# Designing a minibinder against a tail assembly chaperone

The target is a tail assembly chaperone from Demosthenesvirus, or possibly one domain of it. The binding site is a helical surface where nonpolar side chains lie among charged and polar ones.

Target sequence: MPAKDPSRDGLLAKYFVSRIDGKPMGWCFVLEESDPATPSALHAYATAVKDTHPELARDLFIASMKLRTKNVEQAKETSDNDNRV

The starting minibinder has 86 residues: DIKKKLEIAKEVLKKNANSPDDLIKAYKEVTELMSELFFEAYKSGDSEDKDALYDFADFEGPFLDALLDYLLNGDDDAFLSLIASQ

In silico complex, binder last:
Amino acid sequence: MPAKDPSRDGLLAKYFVSRIDGKPMGWCFVLEESDPATPSALHAYATAVKDTHPELARDLFIASMKLRTKNVEQAKETSDNDNRV
Amino acid sequence: DIKKKLEIAKEVLKKNANSPDDLIKAYKEVTELMSELFFEAYKSGDSEDKDALYDFADFEGPFLDALLDYLLNGDDDAFLSLIASQ
């Protein structure tokens, strides 16, 4: 399958994704912890589904807050280590 | 009481806003508290408690994002602006 051109295209095929239950799936987009935008995306999605999928929204709000806290903690740790100049 | 605990958490964050190390420690404690309170509000089913937690999450998120930008890029404009708006 031809890969998209990363110098031009924003959506790149980086993953093979399937459902654990084996059901057919449509289009999906994968968010990883390493992406600093992931906490904001989780928060927005949790807000969108809080009335229809309240347990999912709860879990995503918690995940978003934990990732944000982890990111600031890691950034401070990196800043302290860069004092070796 | 969830609402009381959230007001205390806000005061802890404001009190520690002048020290990045202290603020990060405070956010770690607040995040664990929020996790516990989310499960408590879900168990009770109280919509006012859930709404208070959603509102606090909307308040907290921009502060953490601005703090991250400050720590990574040295850009404190958004962080100082958010503090001033409180």

None of these binders has been made or tested, so every structure and binding effect here is a prediction.

The binder's helices 2 and 3 lie along a stretch of the target running roughly from His43 to Asp80. Each trial makes one or more swaps in the binder and is compared with the baseline, the best design up to that point.

## Helix 3 and the middle of helix 2

How is predicted binding affected by Pro62→Glu? Positively. Neither side chain keeps a steady contact with the target, although the binder's nearby Glu60 now packs against target Met65. Proline lacks the backbone NH that a helix uses for hydrogen bonding, so its removal may let helix 3 form more regularly. Glu62 joins the baseline.

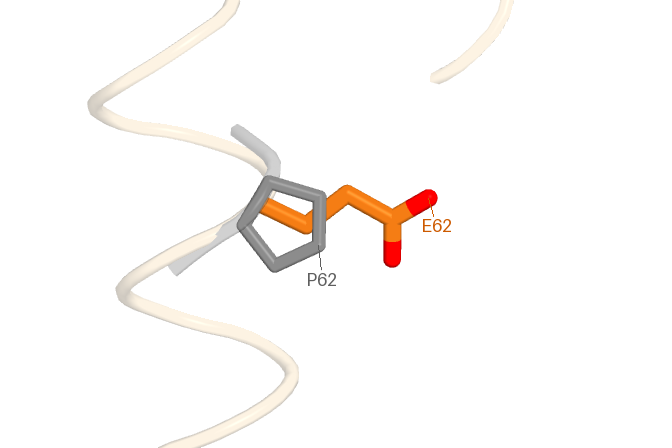
Pro62→Glu has no target residue close enough to draw; in the close-ups, old side chains are gray, new ones orange and target residues blue. Only one of the repeated predictions is pictured each time, with dashes for its possible hydrogen bonds; the text follows the consensus of the predictions, so the two can differ.

What does Ala57→Arg/Gly61→Phe/Leu67→Val/Leu71→Asp do to the computed strength of the complex? It weakens it greatly, and no reliable binding arrangement emerges. Ala57 and Gly61 only graze the target, so much larger residues may not fit there. Leu67 and Leu71 both rest on target Val72, a nonpolar partner poorly suited to aspartate. Any of the four swaps could contribute, and none is kept.

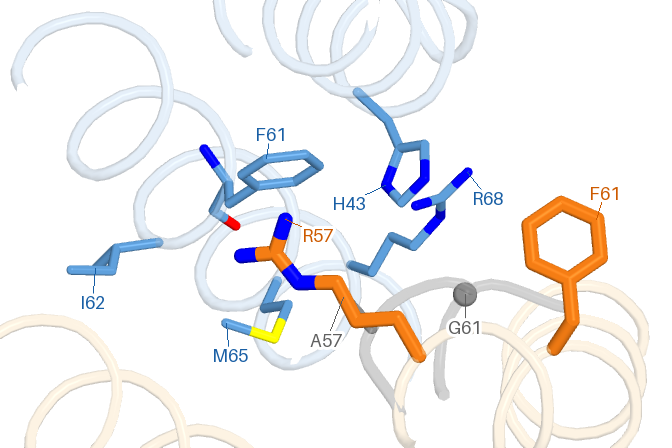
Ala57→Arg and Gly61→Phe, laid onto the baseline's pose, with target His43, Phe61, Ile62, Met65 and Arg68.

Does the Thr31→Ile/Phe38→Met variant lose predicted affinity for the target? No, it gains affinity. Ile31 gives up threonine's hydrogen bond to target Thr69, but adds Ile62 to its packing against Met65 and Lys66. Met38 stays on target Arg58 and Phe61 while letting go of Ile62 and Met65, and the binder's Met34 now reaches Ile62. The nonpolar center may fit together better this way, though the two swaps cannot be judged separately. Both are carried forward.

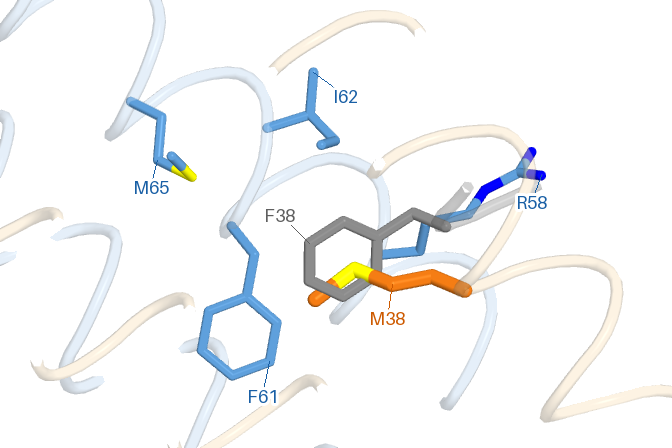
Phe38→Met with target Arg58, Phe61, Ile62 and Met65.

Were the binder to carry Tyr27→Val/Met34→Tyr/Phe39→Leu/Gly61→Ala, how would it fare? It is predicted to be on par with the baseline. Val27 settles against target Thr69, and Ala61 brushes His43 and Arg68. Meanwhile, Tyr34 keeps target Met65 but loses Ile62, and Leu39 makes only faint contact with Arg58. Gains and losses may cancel, and the baseline stands.

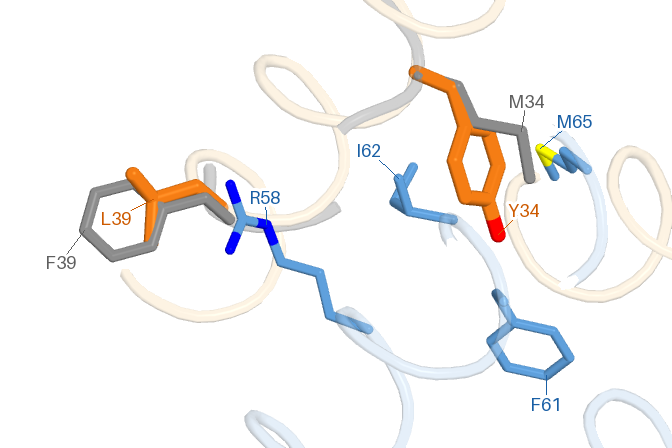
Met34→Tyr and Phe39→Leu with target Arg58, Phe61, Ile62 and Met65.

Is Phe39→Asp deleterious to modelled binding? Yes, severely. Phenylalanine packs against target Arg58, whereas aspartate forms a salt bridge with it. That sounds attractive, but an exposed ion pair competes with water and may be worth less than a broad side chain lying along the arginine. The binder also loses the salt bridge from its Glu32 to target Lys66, and Asp65 stops packing against target Arg68. Phe39 stays.

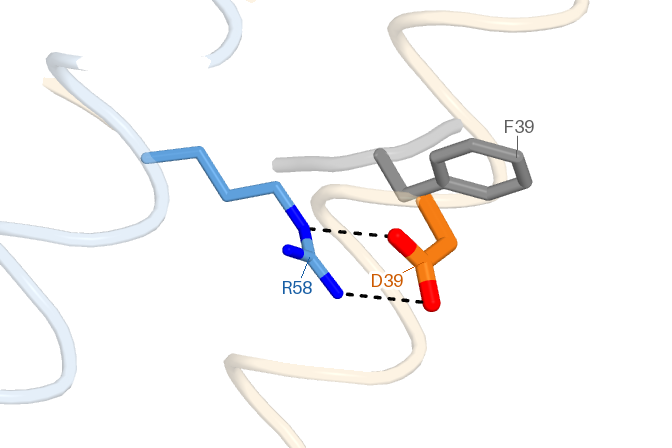
Phe39→Asp with target Arg58.

## The surface from target Ile62 to Lys76

Would the Ile31→Glu/Leu72→Arg variant be expected to bind better or worse than the baseline? Far worse, and the model cannot place it with confidence. Ile31 lies against target Ile62, Met65 and Lys66, and Leu72 against target Ala75. Both swaps put a charge where there was nonpolar packing. The cost of stripping water from those charges is a plausible cause, though their shares are unknown. Neither is adopted.

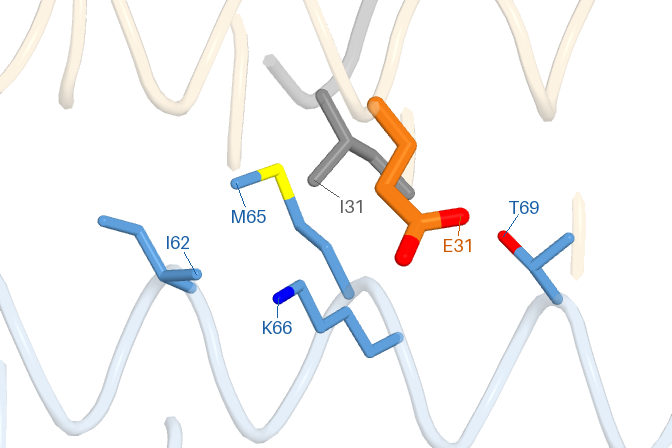
Ile31→Glu with target Ile62, Met65, Lys66 and Thr69.

How does predicted binding respond to Tyr27→Leu/Leu68→Lys? Negatively. Position 27 only skims target Thr69 with either side chain. Leu68 packs against target Asn71 and Val72, whereas lysine just brushes them and Ala75. Farther away, the binder's Glu32 loses target Lys66 and its Met34 loses Ile62. This trial cannot say which swap is responsible, and both are dropped.

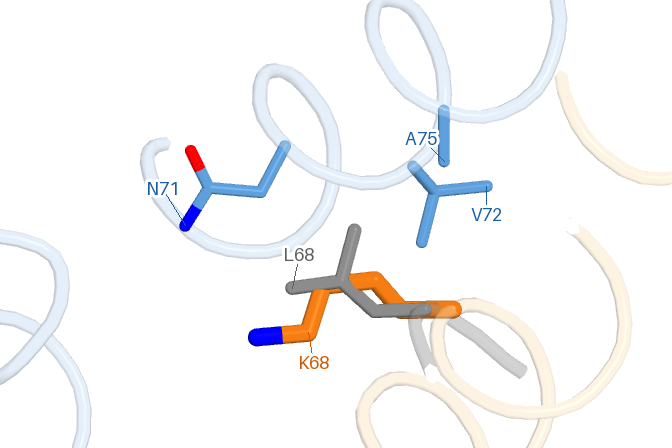
Leu68→Lys with target Asn71, Val72 and Ala75.

What does Tyr27→Ala/Ile31→Val/Leu64→Ala/Leu71→Thr do to the modelled complex? It weakens it sharply. Every swap shrinks a side chain. Val31 no longer reaches target Ile62, and Thr71 no longer reaches Val72, while Ala27 and Ala64 keep the same target neighbors as before. Thinner nonpolar packing along both helices probably adds up, so the larger residues remain.

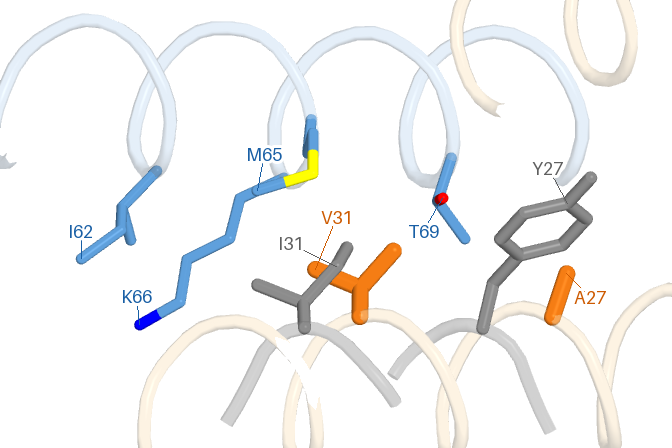
Ile31→Val and Tyr27→Ala with target Ile62, Met65, Lys66 and Thr69.

## Around target Arg58 and His43

Does the Tyr42→Ile variant lose computed affinity? No, it gains some. In the baseline, Tyr42 packs against target Pro54 and Glu55. Isoleucine keeps both and adds Arg58, although the binder's Met34 slips off Ile62 and Met65. A compact, branched side chain may sit more snugly against the proline ring and the carbon stems of the charged residues. Ile42 enters the baseline.

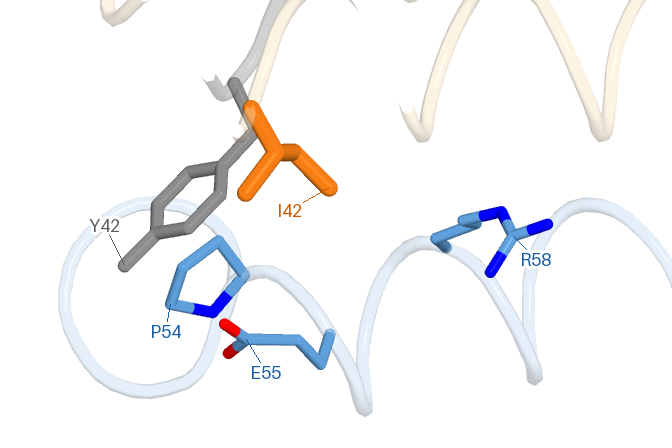
Tyr42→Ile with target Pro54, Glu55 and Arg58.

With Pro20→Ile/Phe39→Tyr/Gly61→Ala/Phe63→Val, how would the binder fare? The prediction puts it ahead of the baseline. Ile20 and Tyr39 keep their predecessors' packing on target Lys76 and Arg58, respectively, and position 63 has no steady target contact either way. Ala61 packs against target Arg68, which glycine only grazed, and the binder's Met34 regains Ile62 and Met65. Alanine also favors a helix more than glycine does, but no single swap can take the credit. All four are kept.

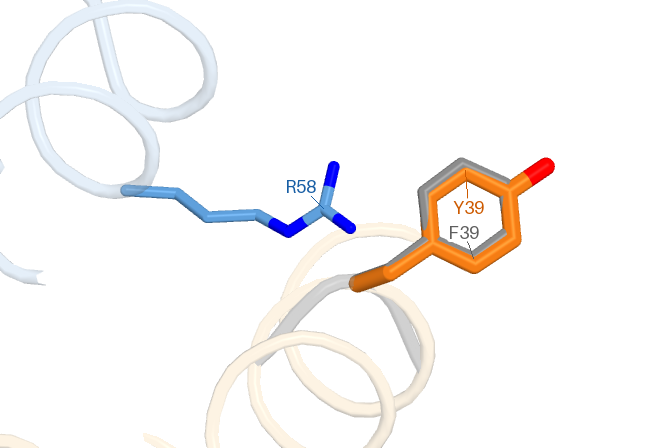
Phe39→Tyr with target Arg58.

Is Glu32→Ile/Asp58→Tyr/Glu60→Arg/Leu67→Phe harmful to predicted binding? Yes, very, and no trustworthy docked structure results. The swaps remove Glu32's salt bridge to target Lys66 and Asp58's hydrogen bond to target His43. They also reverse a charge near target Met65 and put a ring where leucine meets Val72. Lost polar pairing and crowding are both possible causes. The baseline is unchanged.

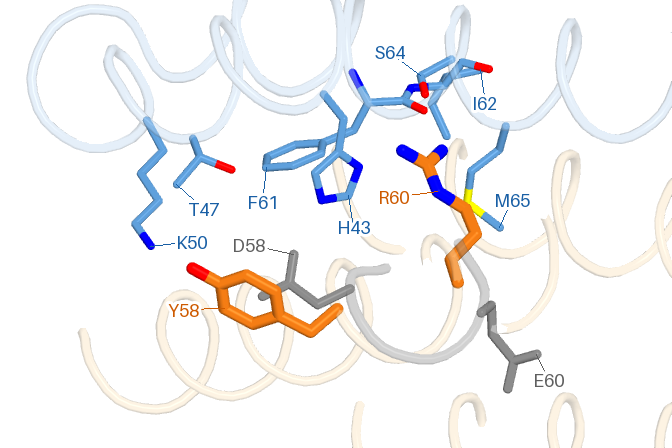
Asp58→Tyr and Glu60→Arg, laid onto the baseline's pose, with target His43, Thr47, Lys50, Phe61, Ile62, Ser64 and Met65.

## Around target Arg68 and Val72

Would the Asp65→Asn variant bind better or worse in the model? Neither; it is about the same. Aspartate packs against target Arg68 and forms a salt bridge with it, while the uncharged asparagine hardly reaches it. That bridge apparently contributes little overall. With nothing gained, Asp65 stays.

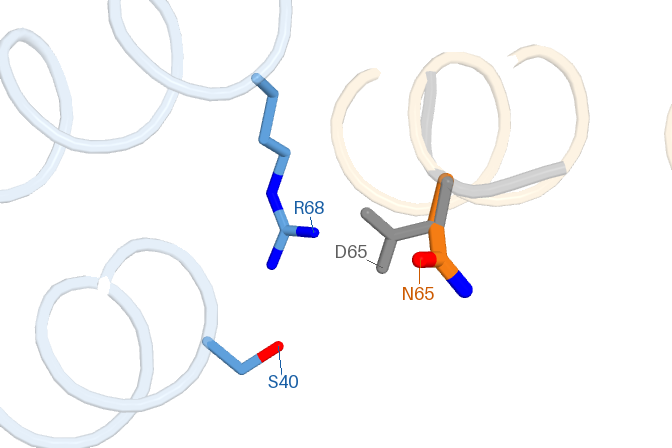
Asp65→Asn with target Ser40 and Arg68.

How is computed binding affected by Leu68→Lys on its own? It isn't, really. Lysine trades leucine's packing on target Asn71 and Val72 for light contact with those two, Pro36 and Ala75. The binder's Leu64 picks up target Met65 and Val72, perhaps compensating. The earlier loss with Tyr27→Leu/Leu68→Lys may therefore reflect position 27 or the pairing, although the baseline has changed since then. Leu68 is retained.

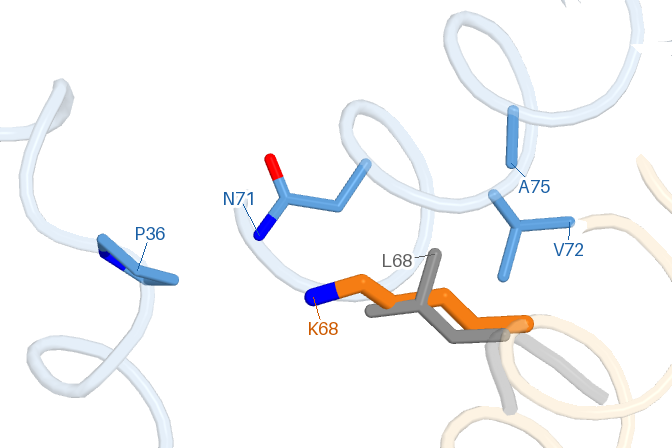
Leu68→Lys with target Pro36, Asn71, Val72 and Ala75.

What does Asp65→Phe do to the predicted strength of the complex? Nothing notable. The salt bridge to target Arg68 disappears again, and the ring makes only glancing contact with the arginine. Since an acid, an amide and an aromatic ring all fare alike, position 65 seems permissive. The swap is not taken up.

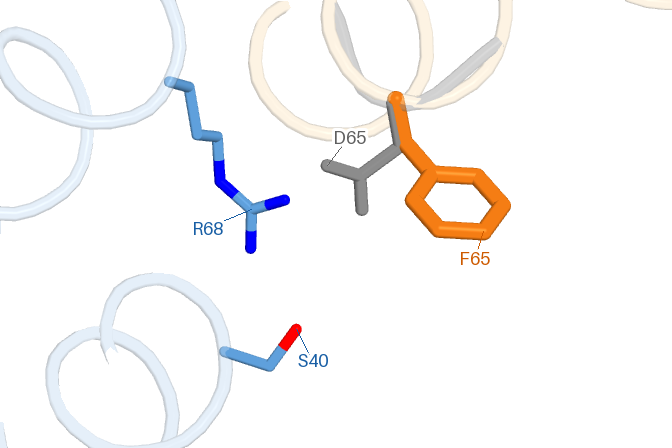
Asp65→Phe with target Ser40 and Arg68.

## Along both binding helices

Does the Tyr39→Trp variant lose predicted affinity? No, affinity is preserved. Tryptophan packs against target Arg58 just as tyrosine does, and its larger ring finds no additional partner. A single ring seems to be enough here, so Tyr39 remains.

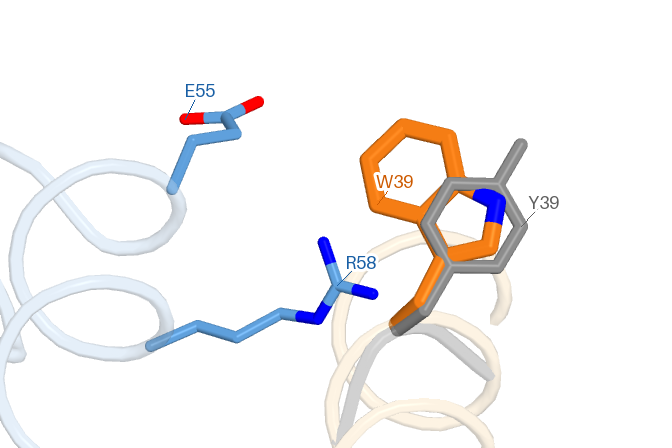
Tyr39→Trp with target Glu55 and Arg58.

If the binder carried Lys28→Leu/Ala57→Thr/Glu60→Arg/Leu72→Asn, how would it fare? It is expected to do far worse than the baseline, and its placement on the target becomes uncertain. Leucine cannot make Lys28's salt bridge to target Glu73, and asparagine is a polar substitute for Leu72 on target Ala75. Threonine adds bulk near target His43, Phe61 and Met65, while Arg60 brings positive charge toward a site already rich in it. These possible causes cannot be separated, and all four swaps are discarded.

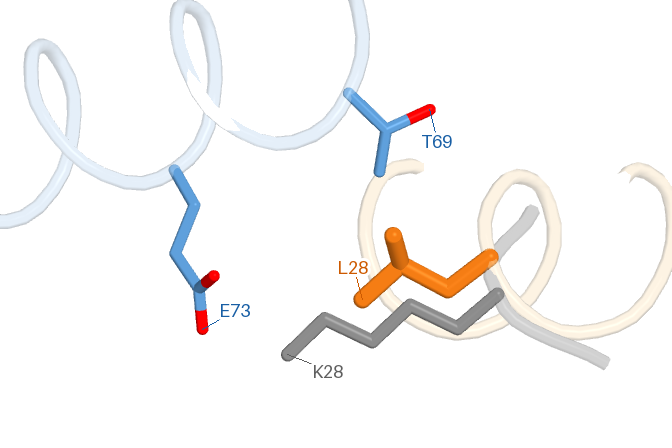
Lys28→Leu, laid onto the baseline's pose, with target Thr69 and Glu73.

Is Leu68→Tyr deleterious to modelled binding? No, it is neutral. Tyrosine keeps the packing on target Asn71 and Val72 and extends to Ala75, but the binder's Leu72 loses its own contact with Ala75. One contact seems simply to replace another. The baseline keeps leucine.

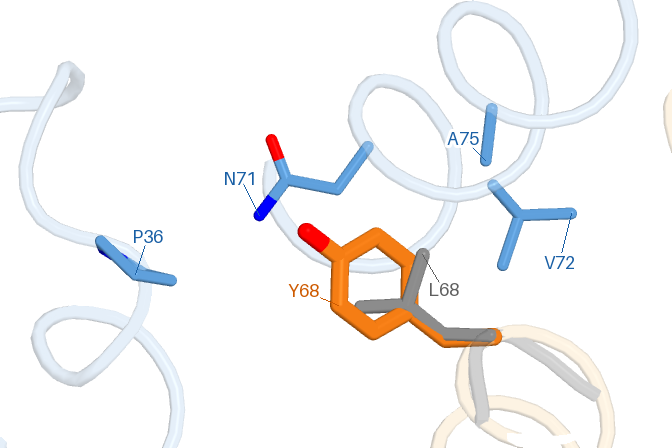
Leu68→Tyr with target Pro36, Asn71, Val72 and Ala75.

Would the Glu32→Gln/Tyr54→His variant be predicted to bind better or worse? About the same. Gln32 gives up the salt bridge to target Lys66 and has no steady partner, while His54 packs against target Lys50 and Phe61 as tyrosine does. The bridge appears dispensable and the smaller ring adequate, at least in combination. Neither swap is carried forward.

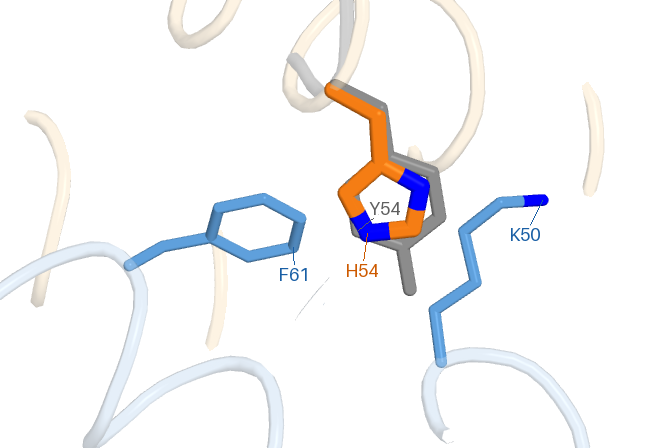
Tyr54→His with target Lys50 and Phe61.

How is predicted binding affected by Met38→Glu/Leu71→Tyr? Negatively. Glu38 still packs against target Arg58 but loses Phe61, an aromatic partner better suited to methionine. Tyr71 keeps leucine's contacts with target Val72, Ala75 and Lys76, yet the binder's Ile24 comes away from Lys76. Either the new charge or the bulkier ring could be responsible, and the baseline holds.

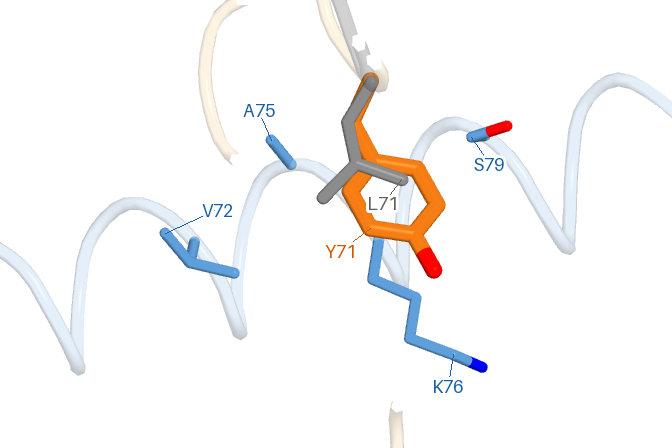
Leu71→Tyr with target Val72, Ala75, Lys76 and Ser79.

## The whole interface

The best design overall combines Pro20→Ile/Thr31→Ile/Phe38→Met/Phe39→Tyr/Tyr42→Ile/Gly61→Ala/Pro62→Glu/Phe63→Val. It is predicted to bind far better than the starting design, and its interface is modelled with confidence.

Its sequence is: DIKKKLEIAKEVLKKNANSIDDLIKAYKEVIELMSELMYEAIKSGDSEDKDALYDFADFEAEVLDALLDYLLNGDDDAFLSLIASQ

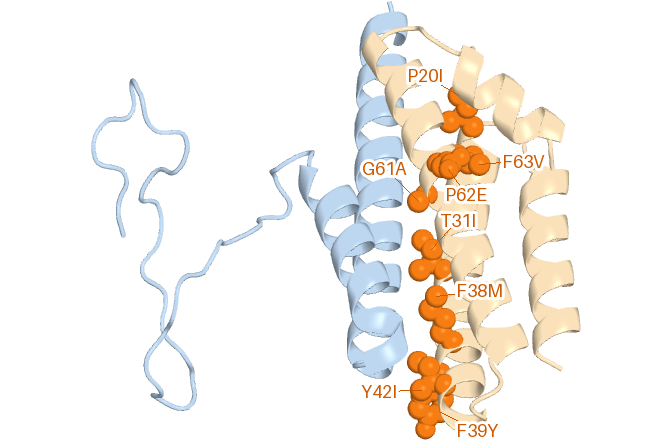
The final complex, with the target in pale blue, the binder in pale orange and side chains that differ from the start as orange spheres.

For this target, the predictions favor nonpolar packing along both binder helices. At the center, binder Ile31, Met34 and Met38 cover target Phe61, Ile62 and Met65. At one end, binder Ile24, Leu67, Leu71 and Leu72 cover target Val72, Ala75 and Lys76. At the other, target Arg58 suits an aromatic ring at binder position 39 and isoleucine at 42. Within helix 3, the favored design has a small alanine at 61, facing target Arg68, and no proline at 62.

Charge pairing appears secondary. The salt bridges from binder positions 32 and 65 can each go with little predicted change, and position 68 accepts leucine, lysine or tyrosine. Binder Lys28 pairs with target Glu73 and Asp58 with target His43, but neither is tried alone, so their worth remains open.

The clearest thing the predictions disfavor is aspartate at binder position 39, even though it makes a salt bridge. On the weaker evidence of combined swaps, they also argue against charges at 31, 38, 71 or 72, bulky side chains at 57 and 61, arginine at 60, and shrinking several nonpolar side chains at once.